# Mutating a nanobody against a DUF1871 domain-containing protein from Bacillales

Target sequence: MNTAEMNTQLVLLLKKWDPFKVGPNHYDTEIADVIQATHSTEDSKHLAGAIQHIYEFSFEEFIPFIHCEVIAEKLLHIKNQASCSL

Starting nanobody, numbered sequentially like the target: QVQLQESGGGLVQAGDSLRLSCAASGRSISDYVMGWFRQAPGKEREFVAASVRKTIYADSVKGRFTISRNNAKNTVYLQMNSLKPEDTAVYYCVALEKGVLVSLIDPEEYDYWGQGTQVTVSS

Predicted structure:
Amino acid sequence: MNTAEMNTQLVLLLKKWDPFKVGPNHYDTEIADVIQATHSTEDSKHLAGAIQHIYEFSFEEFIPFIHCEVIAEKLLHIKNQASCSL
Amino acid sequence: QVQLQESGGGLVQAGDSLRLSCAASGRSISDYVMGWFRQAPGKEREFVAASVRKTIYADSVKGRFTISRNNAKNTVYLQMNSLKPEDTAVYYCVALEKGVLVSLIDPEEYDYWGQGTQVTVSS
């Protein structure tokens, strides 16, 4: 899986996640920031913290950390699949 | 507790612009999700816009309406451009204390409501 294919899969995953129930088209800025964070960390708890911060900053509403961990683990799984293809 | 008073409604023609104001008292609007709902005759209350650090819009108004705040005046605005007859409704200013796990588009989540201001758009 090349980088463009990986980023497409990351976007598809994040577009399905609607933590504030506002509809799927309200997170494009946050999704871009989370993709950037996914590329810069290998640690699921670190990425979960970044996801939590990114979304909570924009919406000023809280997300339970465990929900962010679930998303972080899925994102890193996709990233690790791309790495293993080499 | 926060009290909300809307103003700026009226009768306009299709294609016109109108700005609604919502004056808040009792508490600073910085403590709240602020928003607008509307209710057309015979219909349910419908989400229009919400303002936190991010602004959120119903698809039907995106690109035409803009929500904004002036914290110094404790006031929220709804700028409505390119008005259509289907925008005819009573517009309500709403507030919800910031917290965990809310649906911003669900009127049942909002604790504080203004009295409403009528907007009528003629063809």
């Amino acid at each position: 899986m090349n980088t463009a294919e990986m980023n497409t899969q990351l976007v598809l995953l994040l577009k399905k996640w609607d933590p504030f129930k506002v509809g799927p088209n309200h997170y494009d800025t946050e999704i871009a920031d989370v993709i950037q964070a996914t590329h810069s960390t290998e640690d699921s708890k670190h990425l979960a913290g970044a996801i939590q911060h990114i979304y909570e900053f924009s919406f000023e509403e809280f997300i339970p950390f465990i929900h962010c961990e679930v998303i972080a683990e899925k994102l890193l799984h996709i990233k690790n699949q791309a790495s293993c293809s080499l | 507790q926060v009290q909300l008073q809307e103003s700026g409604g009226g009768l306009v023609q299709a294609g016109d612009s109108l700005r609604l104001s919502c004056a808040a008292s009792g508490r600073s609007i910085s403590d709240y999700v602020m928003g607008w709902f509307r209710q057309a005759p015979g219909k349910e209350r419908e989400f229009v816009a919400a303002s936190v650090r991010k602004t959120i819009y119903a698809d039907s108004v995106k690109g035409r309406f803009t929500i904004s705040r002036n914290n110094a005046k404790n006031t929220v605005y709804l700028q409505m451009n390119s008005l259509k007859p289907e925008d005819t409704a009573v517009y309500y200013c709403v507030a919800l204390e910031k917290g965990v796990l809310v649906s911003l588009i669900d009127p049942e989540e909002y604790d504080y409501w203004g009295q409403g201001t009528q907007v009528t758009v003629s063809s």

All structures and binding changes here are computed predictions, not laboratory measurements.

## Arginine in place of Ile56

Each variant is compared with the template, the best design so far. The first template is the starting nanobody, which has no reliable modelled position on the target. Does a positive charge in its CDR2 loop help?

Prediction: The variant is expected to be a weaker binder. Its placement is also uncertain, so contacts cannot explain why.

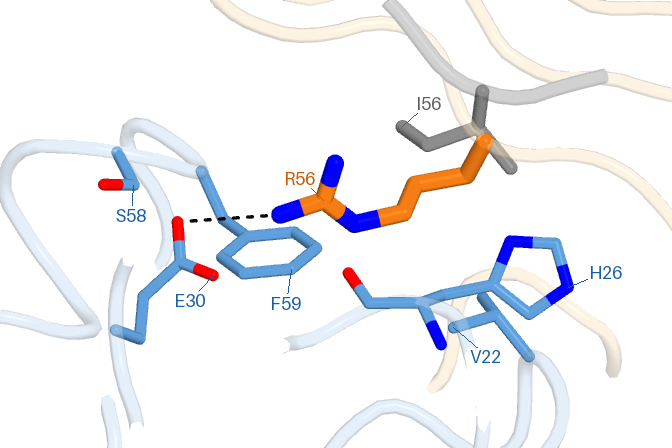
Arginine in place of Ile56 near target Val22, His26 and Phe59, with the old side chain gray, the new one orange and target residues blue. Here and below, any dashes link polar atoms that lie close in one sampled model; only those that persist from model to model count as bonds in the text.

## Arginine in place of Lys54 and Lys98, tryptophan in place of Ser103

These CDR2 and CDR3 residues have no established partners. What comes of keeping both charges while adding an aromatic ring?

Prediction: The calculation disfavors the combination, and no dependable interface appears.

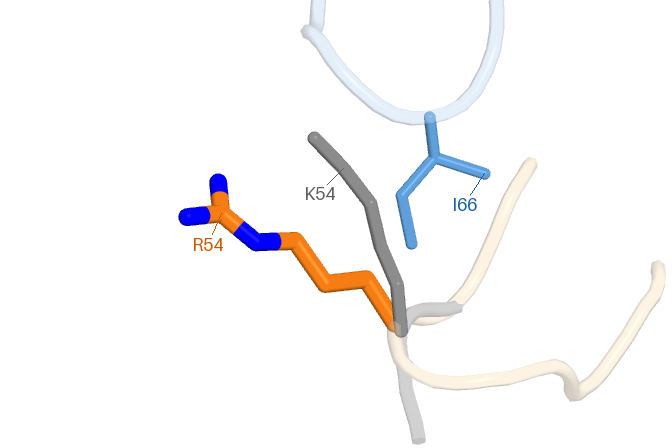
Arginine in place of Lys54 near target Ile66, with the old binder laid onto the new pose.

## Alanine in place of Ser103

Does removing this CDR3 hydroxyl matter?

Prediction: The mutation is predicted to diminish binding. The complex remains too uncertain to say what the hydroxyl contributes.

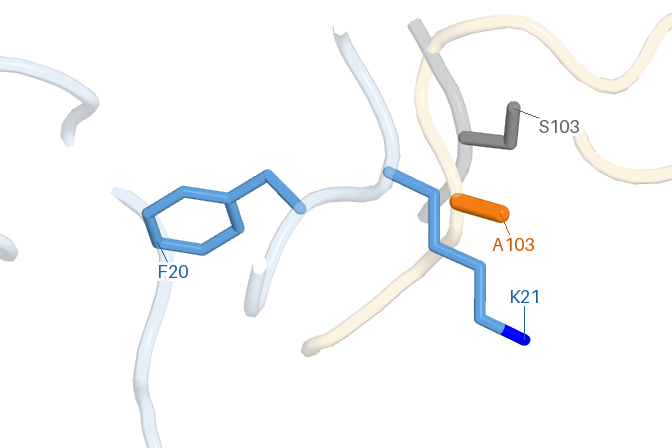
Alanine in place of Ser103 near target Phe20 and Lys21.

## Tyrosine in place of Arg53

Can an aromatic ring stand in for this CDR2 charge?

Prediction: Tyrosine is predicted to be deleterious, with no trustworthy contacts to interpret.

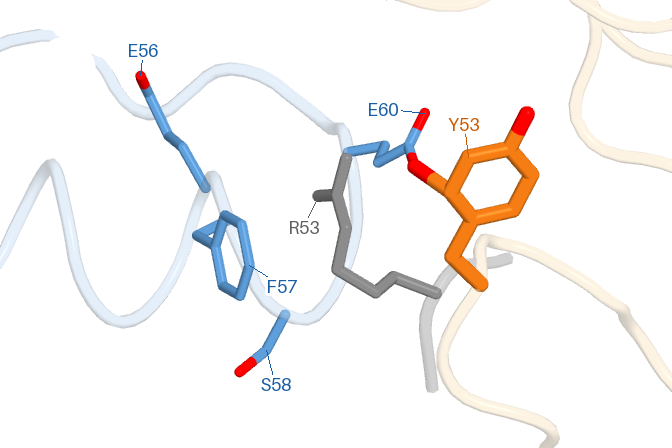
Tyrosine in place of Arg53 near target Phe57, Ser58 and Glu60.

## Glutamate in place of Leu104

How does an acid fare at this hydrophobic CDR3 position?

Prediction: A weaker binder is expected, and its docking stays unresolved.

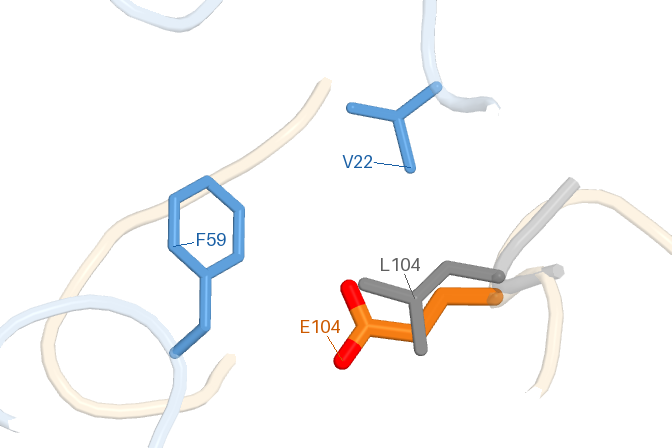
Glutamate in place of Leu104 near target Val22 and Phe59.

## Valine in place of Ile56, lysine in place of Leu101, leucine in place of Ile105

What happens when conservative swaps in CDR2 and CDR3 accompany a new CDR3 charge?

Prediction: Together they are predicted to diminish binding. The placement remains doubtful, and no mutation can be singled out.

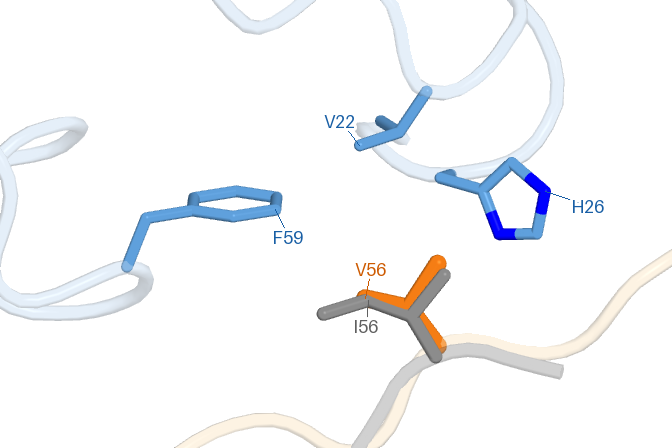
Valine in place of Ile56 near target Val22, His26 and Phe59.

## Phenylalanine in place of Tyr57, serine in place of Gly99, leucine in place of Val100

CDR2 loses a hydroxyl while CDR3 gains bulk. Is that a useful trade?

Prediction: The calculation disfavors it and again finds no convincing arrangement.

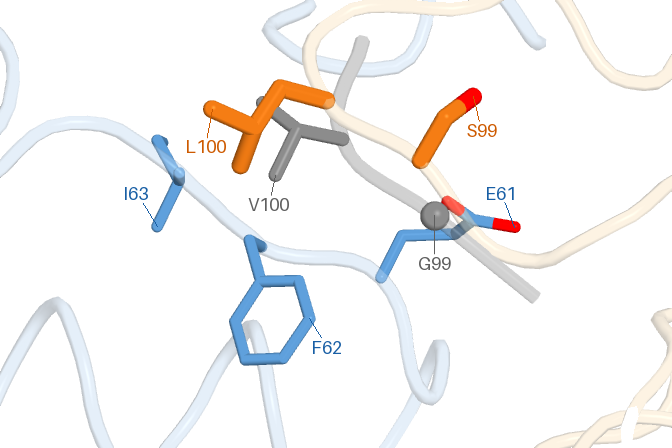
Serine in place of Gly99 and leucine in place of Val100 near target Glu61, Phe62 and Ile63.

## Proline in place of Gly99

Proline restricts the backbone and removes its amide hydrogen. Does a stiffer CDR3 help?

Prediction: The mutation is predicted to be deleterious. The loop may need glycine's freedom, though the uncertain structure cannot confirm this.

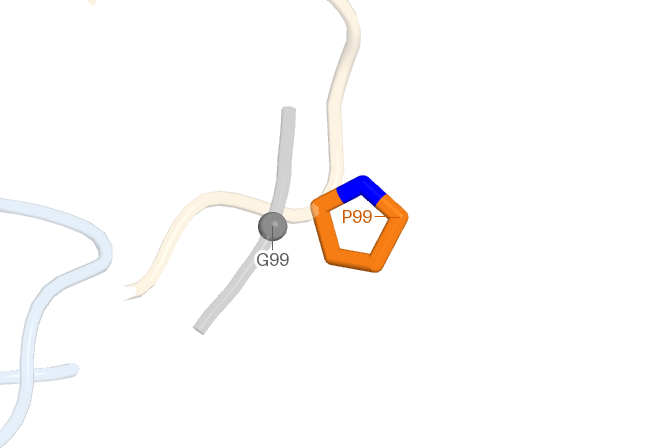
Proline in place of Gly99, with the old binder laid onto the new pose and no target residue close enough to draw.

## Isoleucine in place of Arg53

Does a branched hydrocarbon suit this CDR2 position?

Prediction: This variant is expected to be a weaker binder, still without a settled interface. As with tyrosine, losing arginine's charge or reach may matter.

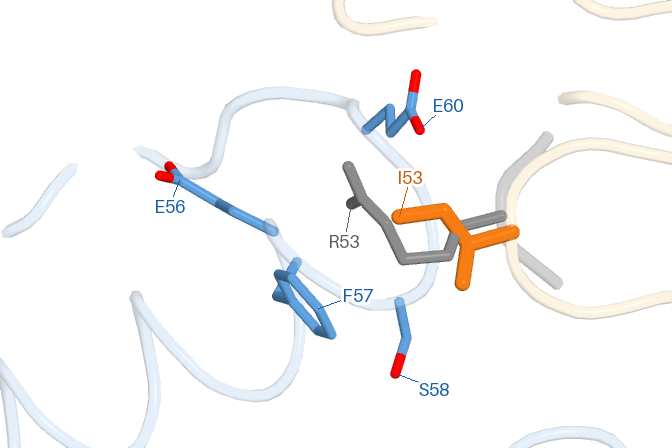
Isoleucine in place of Arg53 near target Phe57, Ser58 and Glu60.

## Aspartate in place of Val102

Val102, in CDR3, has no established partner. What does a short acid do here?

Prediction: Aspartate is predicted to boost binding, and this variant becomes the template. A credible complex emerges, with Asp102 forming a salt bridge to the target's Lys21. That charge pair plausibly helps position the loop.

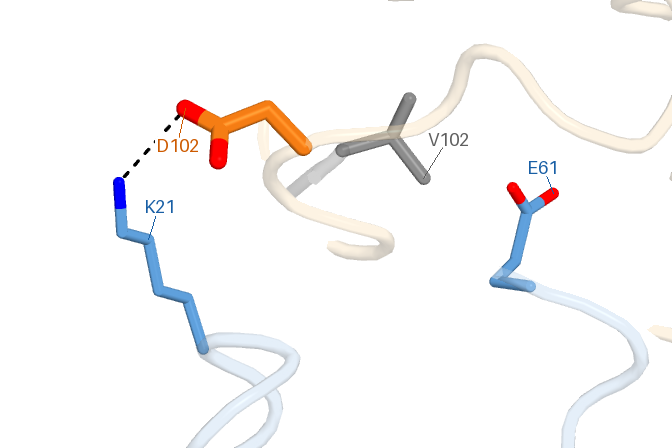
Aspartate in place of Val102 near target Lys21 and Glu61.

## Alanine in place of Leu101

The binder's Leu101 rests against the target's Glu61 and hydrogen-bonds to it through the backbone. Is the large side chain needed?

Prediction: The mutation is predicted to be neutral, so the template stays. The packing disappears but the hydrogen bond survives, suggesting that the backbone matters more.

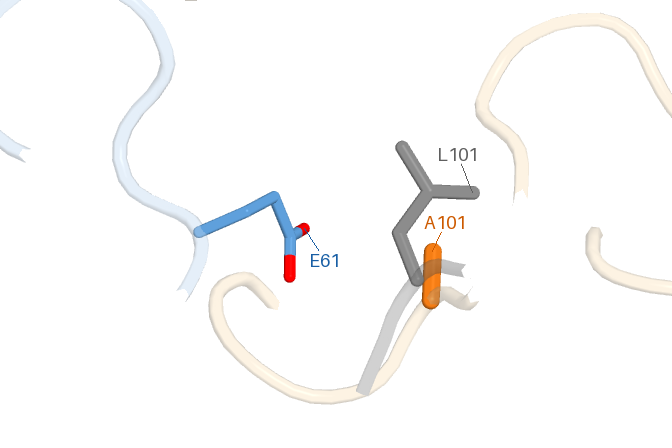
Alanine in place of Leu101 beside target Glu61.

## Arginine in place of Tyr57, isoleucine in place of Leu101, glycine in place of Asp102

Tyr57 grazes the target's His26, Leu101 meets its Glu61, and Asp102 pairs with its Lys21. How does changing all three play out?

Prediction: A much weaker binder is expected, and the modelled placement becomes unreliable. Removing the salt bridge is a plausible cause, though it is not tested alone.

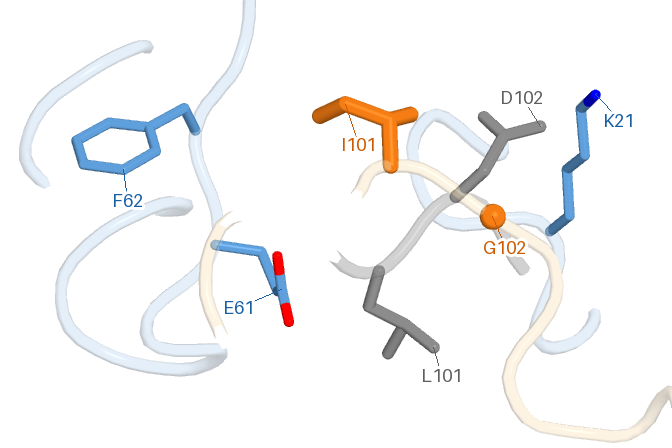
Isoleucine in place of Leu101 and glycine in place of Asp102 near target Lys21, Glu61 and Phe62.

## Asparagine in place of Ser103, lysine in place of Leu104, proline in place of Ile105

In CDR3, Ser103 lies against the target's Lys21, Leu104 against its Val22, and Ile105 brushes both. Can this stretch be more polar and rigid?

Prediction: The calculation disfavors the variant and no longer places it clearly. A lysine may sit poorly beside the target's nonpolar Val22 and positive Lys21, and proline may distort the loop.

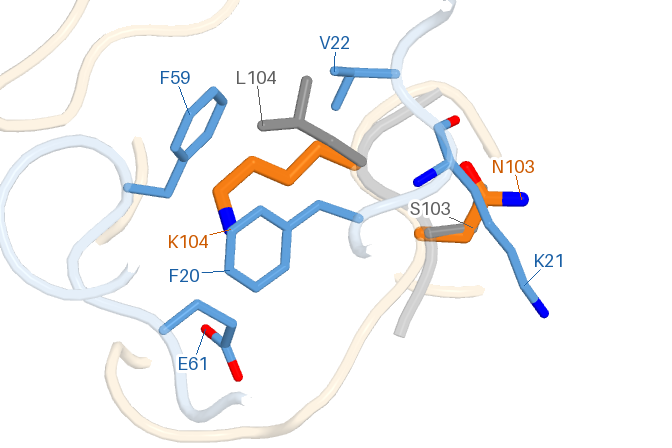
Lysine in place of Leu104 and asparagine in place of Ser103 near target Phe20, Lys21, Val22 and Phe59.

## Threonine in place of Val52, alanine in place of Gly99, valine in place of Asp102

Val52, in CDR2, touches the target's Phe59. Gly99's backbone hydrogen-bonds to its Glu61, and Asp102 pairs with its Lys21. Are these small replacements tolerated?

Prediction: They are predicted to diminish binding, leaving no dependable interface. Restoring valine undoes the earlier gain's charge pair, which may be the reason, but either other mutation could contribute.

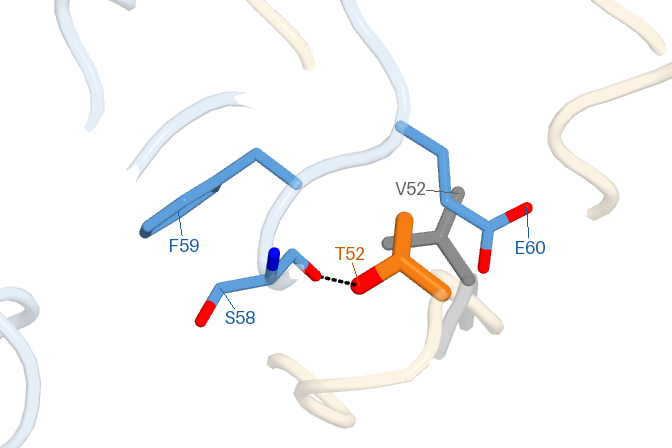
Threonine in place of Val52 near target Ser58, Phe59 and Glu60.

## Isoleucine in place of Val100

The binder's Val100 hydrogen-bonds to the target's Glu61 through its backbone. Does an extra carbon count?

Prediction: Binding is expected to stay about the same, and the template is kept. The bond persists, probably because it does not involve the side chain. The binder's Lys54 also comes to touch the target's Glu30.

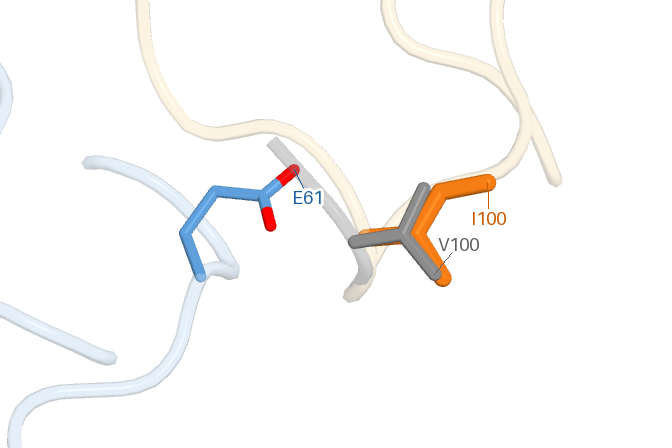
Isoleucine in place of Val100 beside target Glu61.

## Leucine in place of Arg53, tyrosine in place of Leu101, valine in place of Ser103

Arg53 lies along the target's Phe57 and Glu60, hydrogen-bonding to the Phe57 backbone and, through its own backbone, to Glu60. Leu101 meets the target's Glu61, and Ser103 its Lys21. Would a more hydrophobic, aromatic surface serve?

Prediction: The set is predicted to be strongly deleterious, and the docking becomes doubtful. Leucine cannot donate arginine's side-chain hydrogen bond, which may explain part of the loss.

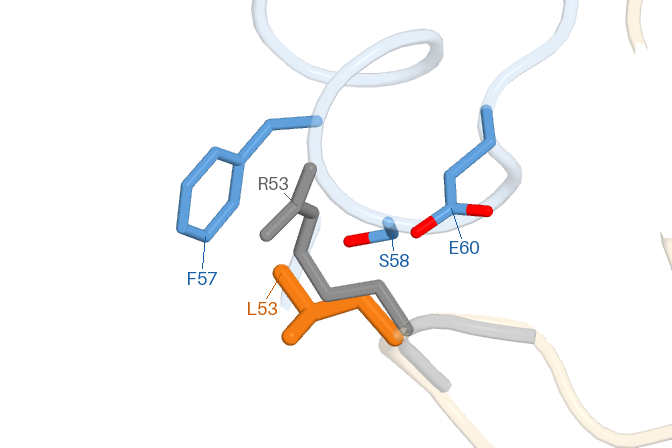
Leucine in place of Arg53 near target Phe57, Ser58 and Glu60.

## Glutamine in place of Val33, lysine in place of Leu96, alanine in place of Leu101

Val33, in CDR1, only skims the target's Glu61. Leu96, in CDR3, has no lasting contact, while Leu101 packs against and hydrogen-bonds to Glu61. What follows from this more polar set?

Prediction: The variant is expected to be a much stronger binder and becomes the template. Gln33 hydrogen-bonds to the target's Glu61 and Phe59 backbone, and Lys96 forms a salt bridge with Glu61. Ala101 and Gly99 pair backbone to backbone with the target's Phe62, as Arg53 does with its Ser58. Meanwhile, the Asp102 salt bridge, Val100's hydrogen bond and Lys98's packing against target Glu60 are lost.

Alanine alone was predicted to be neutral, so the gain likely involves the new polar partners for Glu61, although neither is tested separately.

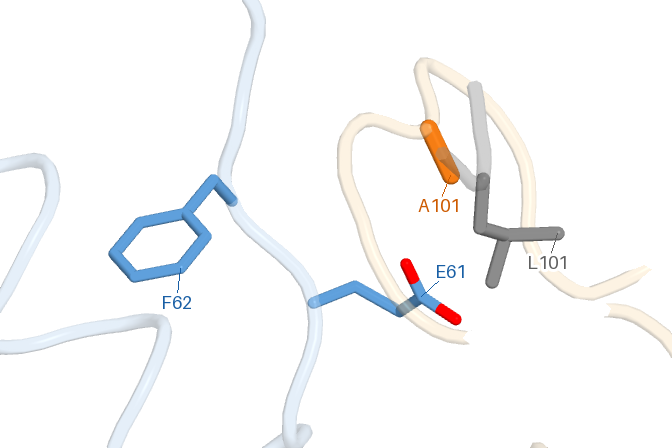
Alanine in place of Leu101 near target Glu61 and Phe62, with the old binder laid onto the new pose.

## Glutamine in place of Val52, threonine in place of Gly99, glutamate in place of Asp102

Val52 touches the target's Phe59, Gly99's backbone bonds to its Glu61 and Phe62, and Asp102 now rests on its Pro64. Is there room for larger polar residues?

Prediction: The calculation strongly disfavors them. Gln52 and Thr99 keep their predecessors' contacts, but Glu102 leaves Pro64 and only grazes the target's Pro19 and Lys21. Arg53 loses its backbone pairing with target Ser58, and Leu104 shifts from target Phe59 to Glu61. The added bulk may push both loops out of position.

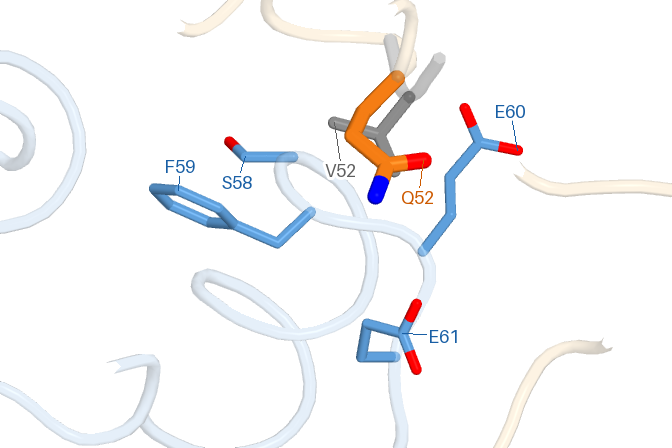
Glutamine in place of Val52 near target Ser58, Phe59, Glu60 and Glu61.

## Isoleucine in place of Asp102

The binder's Asp102 lies against the target's Pro64. How does a hydrocarbon compare with the acid?

Prediction: Isoleucine is predicted to be beneficial and is carried forward. It keeps the Pro64 contact, and Ala101 gains one with the target's Phe20. With the salt bridge already gone, a nonpolar side chain probably suits the proline ring better. Valine was disfavored here only in designs lacking Gln33 and Lys96, so the preference seems to depend on how the loop sits.

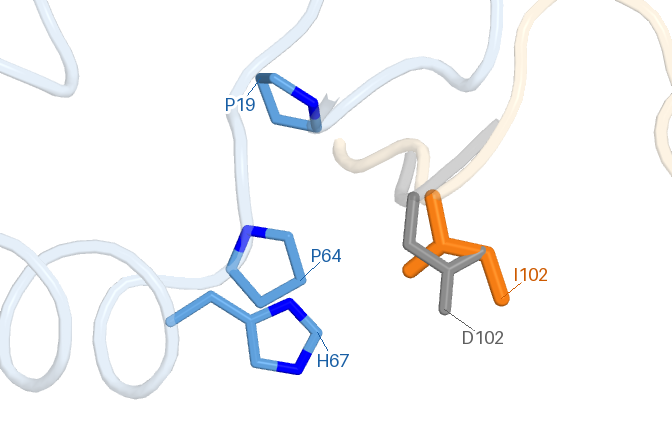
Isoleucine in place of Asp102 near target Pro19, Pro64 and His67.

## What the predictions favor

The best design combines Gln33, Lys96, Ala101 and Ile102. It has a confidently modelled interface and is expected to be a much stronger binder than the starting nanobody.

Final sequence: QVQLQESGGGLVQAGDSLRLSCAASGRSISDYQMGWFRQAPGKEREFVAASVRKTIYADSVKGRFTISRNNAKNTVYLQMNSLKPEDTAVYYCVAKEKGVAISLIDPEEYDYWGQGTQVTVSS

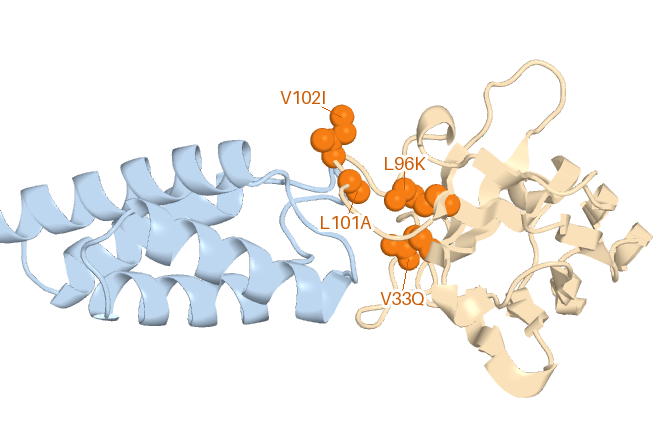
The final complex, with the target pale blue, the binder pale orange and side chains that differ from the start as orange spheres.

The predictions favor positive charges and hydrogen-bond donors facing the target's acids. The binder's Gln33 and Lys96 engage Glu61, its Lys98 pairs with Glu60, and its Lys54 with Glu30. Arg53 lies along the target's Phe57, Ser58 and Glu60, while the small Gly99 and Ala101 bond to the Phe62 backbone.

Around this polar center, the modelled interface uses aliphatic side chains. The binder's Val52, Ile56 and Leu104 cover the target's Phe59, Leu104 also reaches Phe20 and Val22, and Val100 and Ile102 meet Pro64.

The calculation argues against uncharged replacements for Arg53, charge at 104, removing the Ser103 hydroxyl and anything larger than glycine at 99, though much of that evidence comes from uncertain structures or combined mutations. At 102, it favors an acid while the target's Lys21 is the partner, and isoleucine once the position faces Pro64.